The target is a helix-turn-helix transcriptional regulator from Chryseobacterium.

Target sequence: MIIGSRIKEAREAINLSQKDLAEKLGMDPSQFSKIERGKLMPTLLQAIELGKILSKSLDWLVSTVESDQKPEMISGDHYKEQYEWAKQNIELLHTIQELKDKIHLLETENTNLQNKRYSETVSYSMVAEPEPELSKKKK

Starting binder: MSMLERAKILFDKLMANPKVTEDNKEQYRRWFEIVKEGDIEEAIIALSNLAFNYYVQSKESQQ

Computed backbone of the complex, before any changes:
């Protein structure tokens, strides 16, 4: 797959190792090696993150010829529209997840601060330790 | 057209492509199951991945 060779080209241009790039993506280096070798296609989110890390647009990464791929030669123009929809939705969902993670961190910090103020105000020994409410949400 | 109907079309087209590797086929099977079973956010991500992979494979299959 040409996308793997374009990823490799861009990675080598900035002297980044496969291991370092895989770490930035949060993926196993052997799986990343499969992507560059064309054995595995990246997910849309991985491709977007690769573009950010490599300073390449997603369109550049997915281009099949350096100059000549004409949009009209792609059969199924409605599938190009689904692809554009997919790009927008994945970026929005990723942003939503980042915001959810930040909200969770801030809520945890706020709870810790409130517990500190409460402890200082009421001056009592712990009768029972509260259980943390930071268990992961189920999927 | 529903998300499941869109995913089925994309999945069938991807699985019929002779250039798709077995690693990719396993990935597409998982994404299709997520669209069938999953909560709405995971289903949207899985459908988006199917659409992305089909688009790229379509561009690369110009022969």
């Amino acid at each position: 797959m040409i996308i793997g060779s374009r990823i490799k080209e861009a990675r080598e241009a900035i002297n980044l190792s496969q291991k370092d790039l895989a770490e930035k993506l949060g993926m196993d280096p052997s799986q990343f090696s499969k992507i560059e070798r064309g054995k595995l296609m990246p997910t849309l989110l991985q491709a977007i993150e690769l573009g950010k890390i490599l300073s390449k647009s997603l369109d550049w990464l997915v281009s099949t010829v350096e100059s000549d791929q004409k949009p009209e030669m792609i059969s199924g123009d409605h599938y190009k529209e689904q692809y554009e929809w997919a790009k927008q939705n994945i970026e929005l969902l990723h942003t939503i997840q980042e915001l959810k993670d930040k909200i969770h961190l801030l809520e945890t910090e706020n709870t810790n601060l409130q517990n500190k103020r409460y402890s200082e105000t009421v001056s009592y020994s712990m009768v029972a330790e509260p259980e943390p409410e930071l268990s992961k949400k189920k999927k | 057209m529903s998300m499941l109907e869109r995913a089925k079309i994309l999945f069938d087209k991807l699985m019929a492509n002779p250039k798709v590797t077995e690693d990719n086929k396993e990935q597409y099977r998982r994404w299709f199951e997520i669209v069938k079973e999953g909560d709405i956010e995971e289903a949207i991500i899985a459908l988006s991945n199917l659409a992305f992979n089909y688009y790229v494979q379509s561009k690369e299959s110009q022969q």

All structures and binding effects here are predictions, not measurements, and may be mistaken.

Once glutamine is introduced in place of the binder's Ile44, the design is predicted to be neither a tighter nor a weaker binder. Both side chains rest against target Leu93, so this site on helix 3 seems not to need a fully hydrophobic residue. The starting design remains the reference, the best so far.

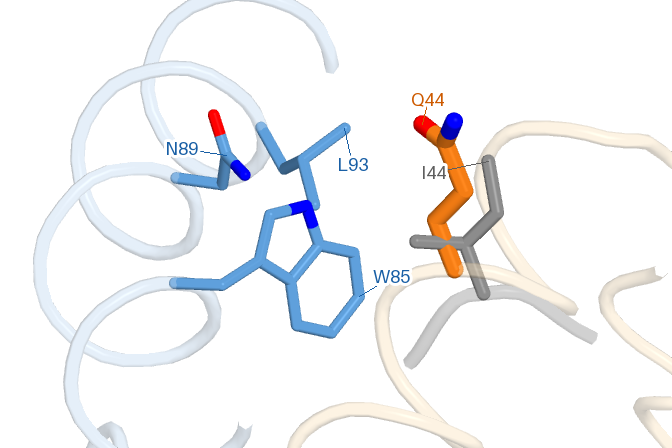
Glutamine in place of Ile44 near target Trp85, Asn89 and Leu93, with the old side chain gray, the new one orange and target residues blue. Dashes in these pictures mark polar contacts in a single prediction; only those that persist from model to model count as bonds in the text.

With glutamate in place of Phe52, tryptophan in place of Gln57 and leucine in place of Lys59, the modelled interaction is undermined. Phe52 lies among target Thr43, Leu44, Ala47, Leu58, Val62 and Tyr83, of which glutamate keeps only Leu44 and Tyr83. Trp57 adds target Met1, while Leu59 trades Thr64 and Ile74 for Val62. A charge in such hydrophobic surroundings is a plausible cost, though it is not tested alone. The reference stands.

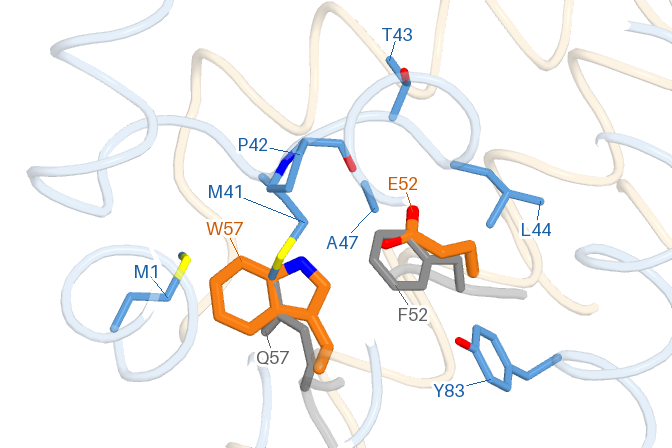
Glutamate in place of Phe52 and tryptophan in place of Gln57, with target Met1, Met41, Leu44 and Tyr83.

The variant with phenylalanine in place of Asn24, histidine in place of Tyr54 and arginine in place of Lys59 is predicted to bind far worse than the reference. Asn24, on helix 2, hydrogen-bonds to the backbone of target Met41, which a phenyl ring cannot do. The binder shifts, Phe24 ends up against target Gln82, and the salt bridge from binder Asp23 to target Lys34 breaks. His54 keeps target Tyr79, while Arg59 makes only glancing contacts. All three mutations are dropped.

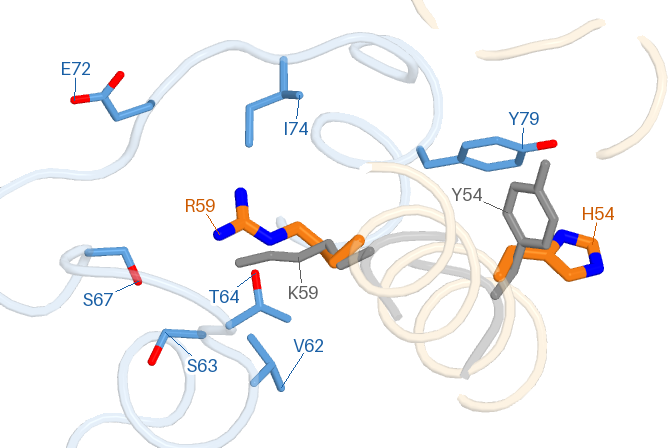
Arginine in place of Lys59 and histidine in place of Tyr54, with target Thr64, Ile74 and Tyr79.

Predicted affinity goes up with isoleucine in place of Glu41, glutamine in place of Ala51 and valine in place of Ser58. Ile41 gives up a salt bridge to target Lys100 and settles against Ile96 and Gln97. Gln51 adds a hydrogen bond to target Gln82, and Val58 brushes target Tyr79. Either the hydrophobic contact or the new bond could account for the gain. This variant becomes the reference.

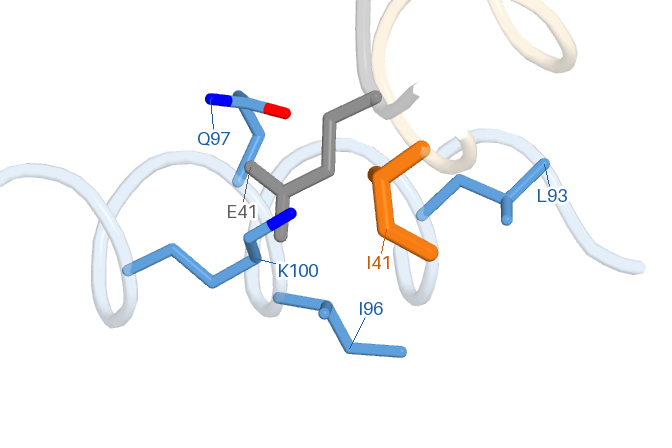
Isoleucine in place of Glu41, with target Leu93, Ile96, Gln97 and Lys100.

Once phenylalanine is introduced in place of Tyr28, leucine in place of Ile45 and arginine in place of Glu60, the design becomes a weaker binder in the model. Position 28 has no lasting target contact either way. Leu45 keeps target Leu93 but exchanges Ile90 and His94 for the target's own Leu45. Arg60 lacks glutamate's hydrogen bonds to the backbone of target Ile2 and Ile3, where an acceptor probably fits better. The reference is unchanged.

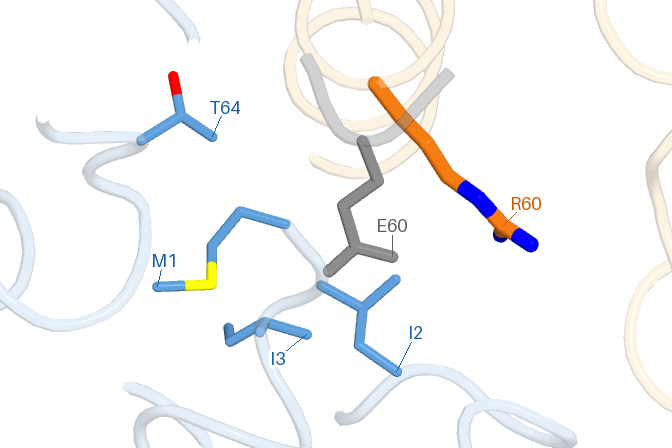
Arginine in place of Glu60, with target Met1, Ile2, Ile3 and Thr64.

With tyrosine in place of Ile41, the predicted interaction is preserved at about the reference level. The ring keeps target Ile96 but not Gln97, and binder Gln51 loses its hydrogen bond to target Gln82. Extra bulk seems tolerated but unrewarded, so Ile41 stays.

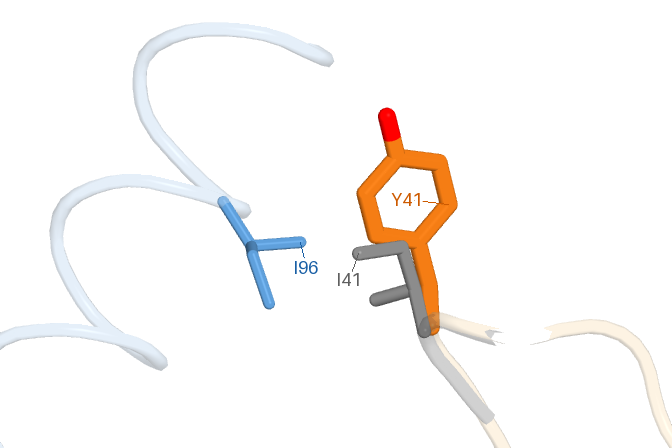
Tyrosine in place of Ile41 beside target Ile96, with the old binder overlaid on the new pose.

The variant with phenylalanine in place of Glu42 is a far worse binder by prediction. Glu42 touches target Gln97 and hydrogen-bonds to it through the binder's backbone, whereas Phe42 finds no stable partner. The binder moves, and its Gln51 parts from target Gln82. The loss may reflect this wider displacement more than the local contact. Glu42 is retained.

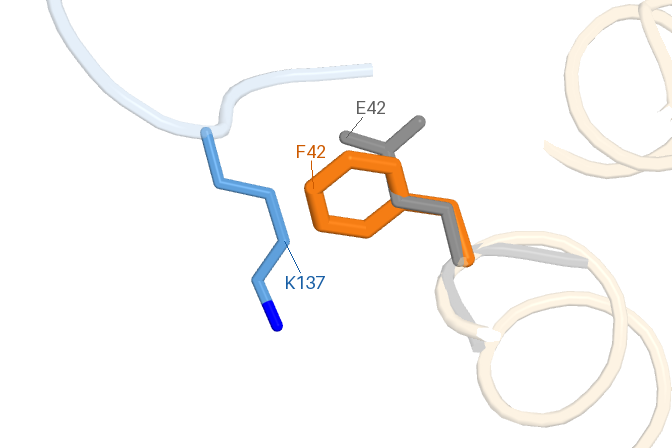
Phenylalanine in place of Glu42, with target Lys137 drawn and the old binder overlaid on the new pose.

Predicted affinity drops sharply with glycine in place of Gln27, leucine in place of Ile45 and isoleucine in place of Tyr55. Gly27 loses light contacts around target Met41 and may loosen helix 2. Leu45 again leaves target Ile90 and His94. Ile55 trades target Lys80 for Gln82, while binder Phe52 and Tyr54 lose target Tyr83 and Tyr79, respectively. Disruption of this aromatic cluster may contribute. None of the mutations is kept.

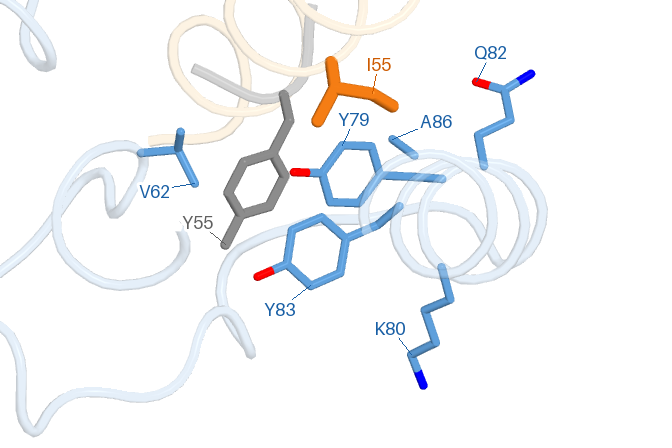
Isoleucine in place of Tyr55, with target Tyr79, Lys80, Gln82 and Tyr83.

Once leucine is introduced in place of Gln62, the design is expected to be a tighter binder. Gln62, at the end of helix 3, has no persistent contact, and leucine only grazes target Ser67, so the contacts do little to explain the gain. This variant is the new reference.

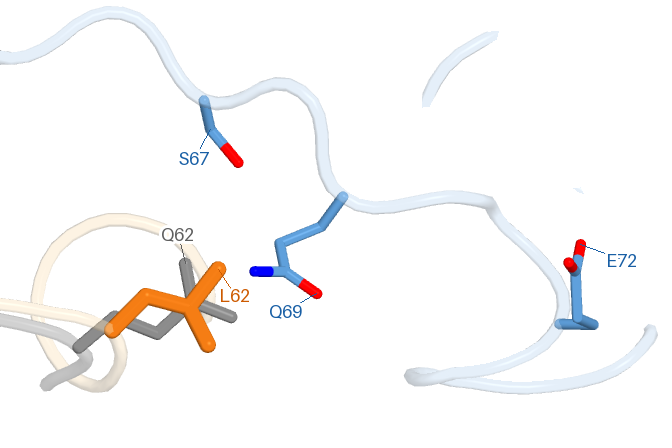
Leucine in place of Gln62, with target Ser67, Gln69 and Glu72.

With tyrosine in place of Ser48, the computed interaction is essentially preserved. Serine only skims the target, whereas tyrosine hydrogen-bonds to target Trp85 and lies against Ala86, Ile90 and Leu93. Binder Phe52 meanwhile loses target Met41. The added contact brings no clear benefit, and Ser48 stays.

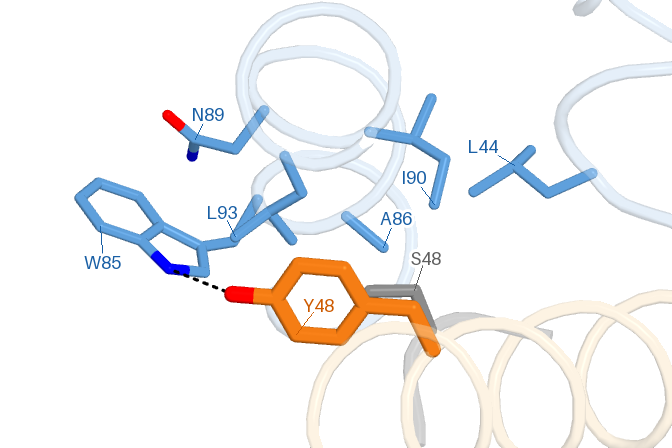
Tyrosine in place of Ser48, with target Trp85, Ala86, Ile90 and Leu93.

The variant with tyrosine in place of Asn24 is predicted to be a far worse binder than the reference. Tyrosine still touches target Leu40, but hydrogen-bonds to the backbone of Gly38 instead of Met41. Binder Thr21 and Asp23 lose contact with target Lys39 and Lys34, respectively, and the salt bridge from binder Asp39 to target Lys100 disappears. This single mutation suggests that a small amide fits the target loop much better than a ring. Asn24 is kept.

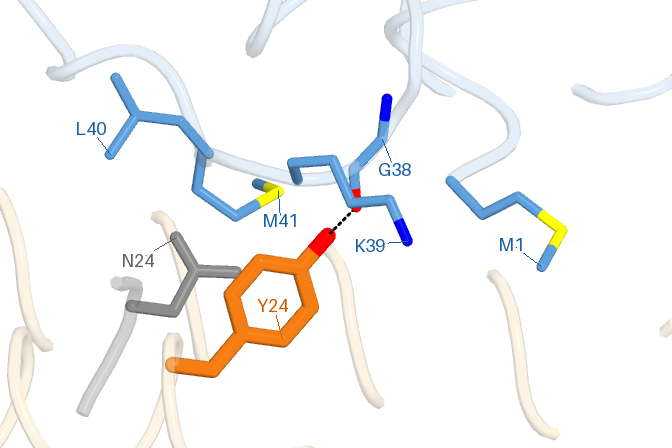
Tyrosine in place of Asn24, with target Gly38, Lys39, Leu40 and Met41.

Predicted affinity rises with glutamine in place of Ile44, histidine in place of Asn53 and glutamine in place of Leu62. Gln44 keeps target Trp85 and Leu93, and the restored Gln62 gives up the faint contact with target Ser67. His53 stays against target Met41 and hydrogen-bonds to the backbone of Pro42, as Asn53 does in the starting design but not in the reference. Since Gln44 alone is neutral earlier and Leu62 favorable, histidine is the likeliest contributor, although no variant isolates it. All three mutations pass into the new reference.

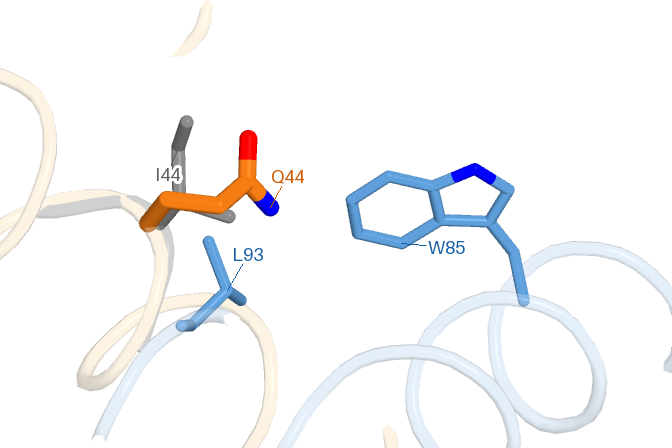
Glutamine in place of Ile44, with target Trp85 and Leu93.

Once valine is introduced in place of Phe52, the design is neither a tighter nor a weaker binder in the model. Of the ring's broad footprint, valine keeps only target Leu44 and Tyr83. Glutamate keeps the same pair here, so that earlier loss probably reflects its charge or the accompanying mutations more than the missing ring. Phe52 remains in the reference.

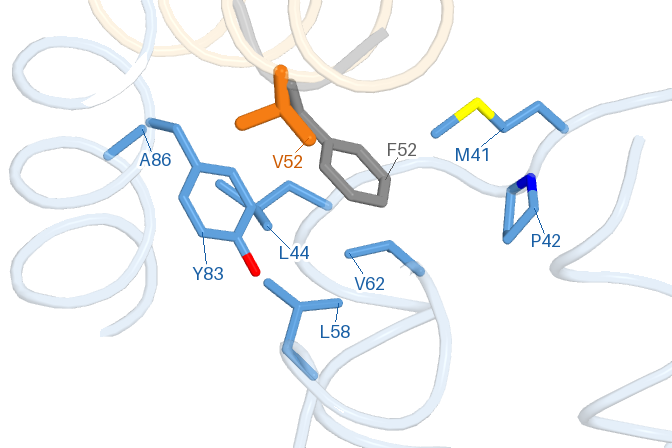
Valine in place of Phe52, with target Met41, Leu44, Leu58, Val62 and Tyr83.

With glutamine in place of Trp31, leucine in place of Ile45 and phenylalanine in place of Asn49, the predicted interaction is undermined. Gln31 loses a light contact with target Thr43, and Leu45 exchanges target Ile90 for Gln97. Phe49 reaches target Met41 but cannot make asparagine's hydrogen bond to the backbone of target Leu44. Binder Thr21 and Asp23 also lose their bonds to the target. New nonpolar contact apparently fails to make up for these losses, and the reference holds.

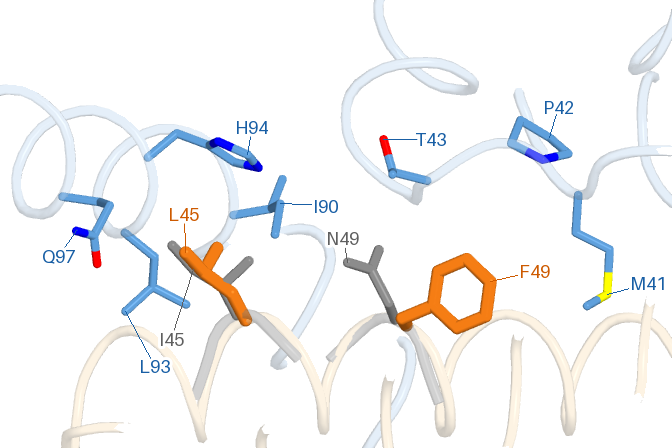
Leucine in place of Ile45 and phenylalanine in place of Asn49, with target Met41, Thr43, Ile90 and Gln97.

The variant with methionine in place of Ser48, valine in place of His53 and asparagine in place of Tyr54 is computed to be a worse binder. Met48 adds target Asn89, but Val53 cannot hydrogen-bond to the backbone of target Pro42, and Asn54 loses target Tyr79. Either loss could be responsible. The variant is set aside.

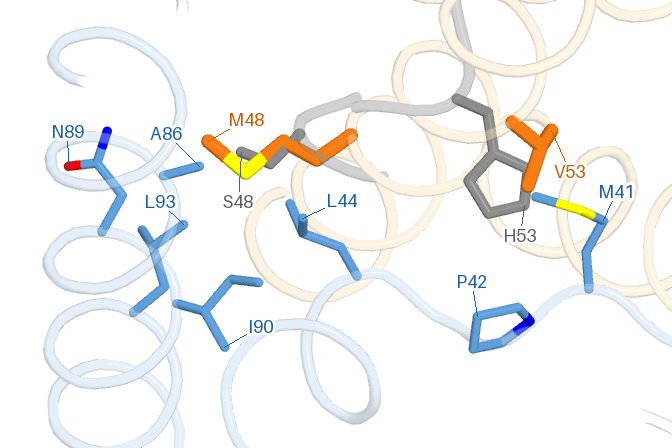
Methionine in place of Ser48 and valine in place of His53, with target Met41, Pro42, Ala86 and Asn89.

Predicted affinity falls steeply with tyrosine in place of Asn24, alanine in place of Ile45 and phenylalanine in place of Glu60. Tyr24, already very costly alone, again lacks the bond to the backbone of target Met41. Ala45 scarcely reaches target Ile90 and Leu93. Phe60 touches target Ile2 and Thr64 but forfeits the hydrogen bond to the Ile2 backbone. Whether these last two mutations add to the damage is unclear, and the reference stays.

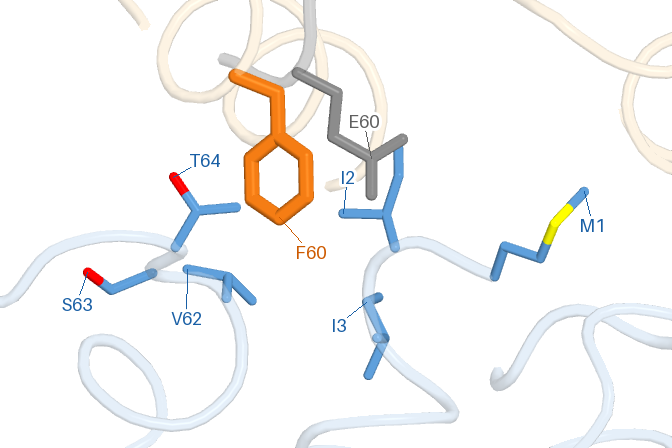
Phenylalanine in place of Glu60, with target Met1, Ile2, Ile3 and Thr64.

Once serine is introduced in place of Trp31, tyrosine in place of Gln51 and phenylalanine in place of Glu60, the design is predicted to be a weaker binder. Ser31 loses target Thr43, and removing so large a side chain may unsettle the binder's fold. Tyr51 keeps target Gln82, adds Tyr79 and hydrogen-bonds to His78, but Phe60 again lacks the bond to the backbone of target Ile2. The separate effects are unresolved, and none of the mutations is carried forward.

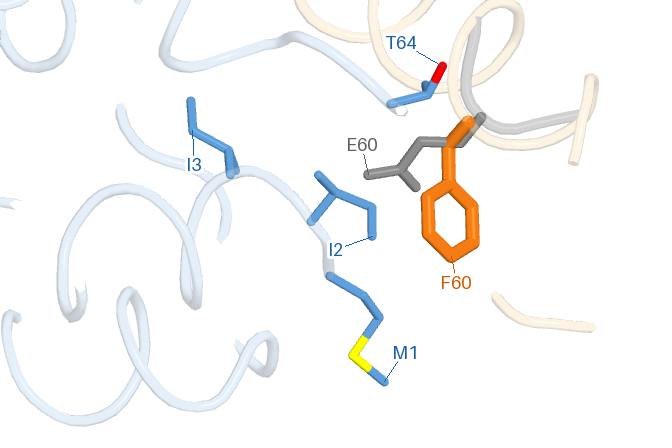
Phenylalanine in place of Glu60, with target Met1, Ile2, Ile3 and Thr64.

The best design overall carries Ile41, Gln44, Gln51, His53 and Val58. It is predicted to bind far better than the starting design, with a confidently modelled interface.

Final binder: MSMLERAKILFDKLMANPKVTEDNKEQYRRWFEIVKEGDIIEAQIALSNLQFHYYVQVKESQQ

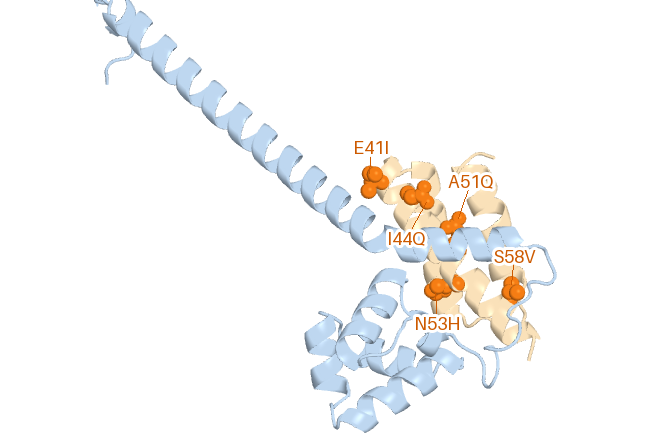
The final complex, with the target pale blue, the binder pale orange and the side chains that differ from the start as orange spheres.

Against this target, the predictions favor a largely hydrophobic face on binder helix 3, supported by polar side chains that bond to the target's backbone. Binder Asn24, Asn49, His53 and Glu60 make those bonds to target Met41, Leu44, Pro42 and Ile2, respectively. Every variant that puts an aromatic ring at 24, 49 or 60, or valine at 53, fares worse, though only position 24 is tested alone. Binder Asp23 and Asp39 add salt bridges to target Lys34 and Lys100.

On the hydrophobic face, the favored binder has isoleucine or tyrosine at 41 against target Ile96, isoleucine at 45 against target Ile90 and Leu93, and tyrosines at 54 and 55 against target Tyr79 and Tyr83, although the evidence for 45, 54 and 55 comes from combined mutations. Position 52 accepts phenylalanine or valine, while a charge there is suspect. Glutamine suits 44 and 51, and position 48 accepts tyrosine without gaining from it. The clearest things to avoid are tyrosine at 24 and phenylalanine at 42, each of which alone causes a large predicted loss.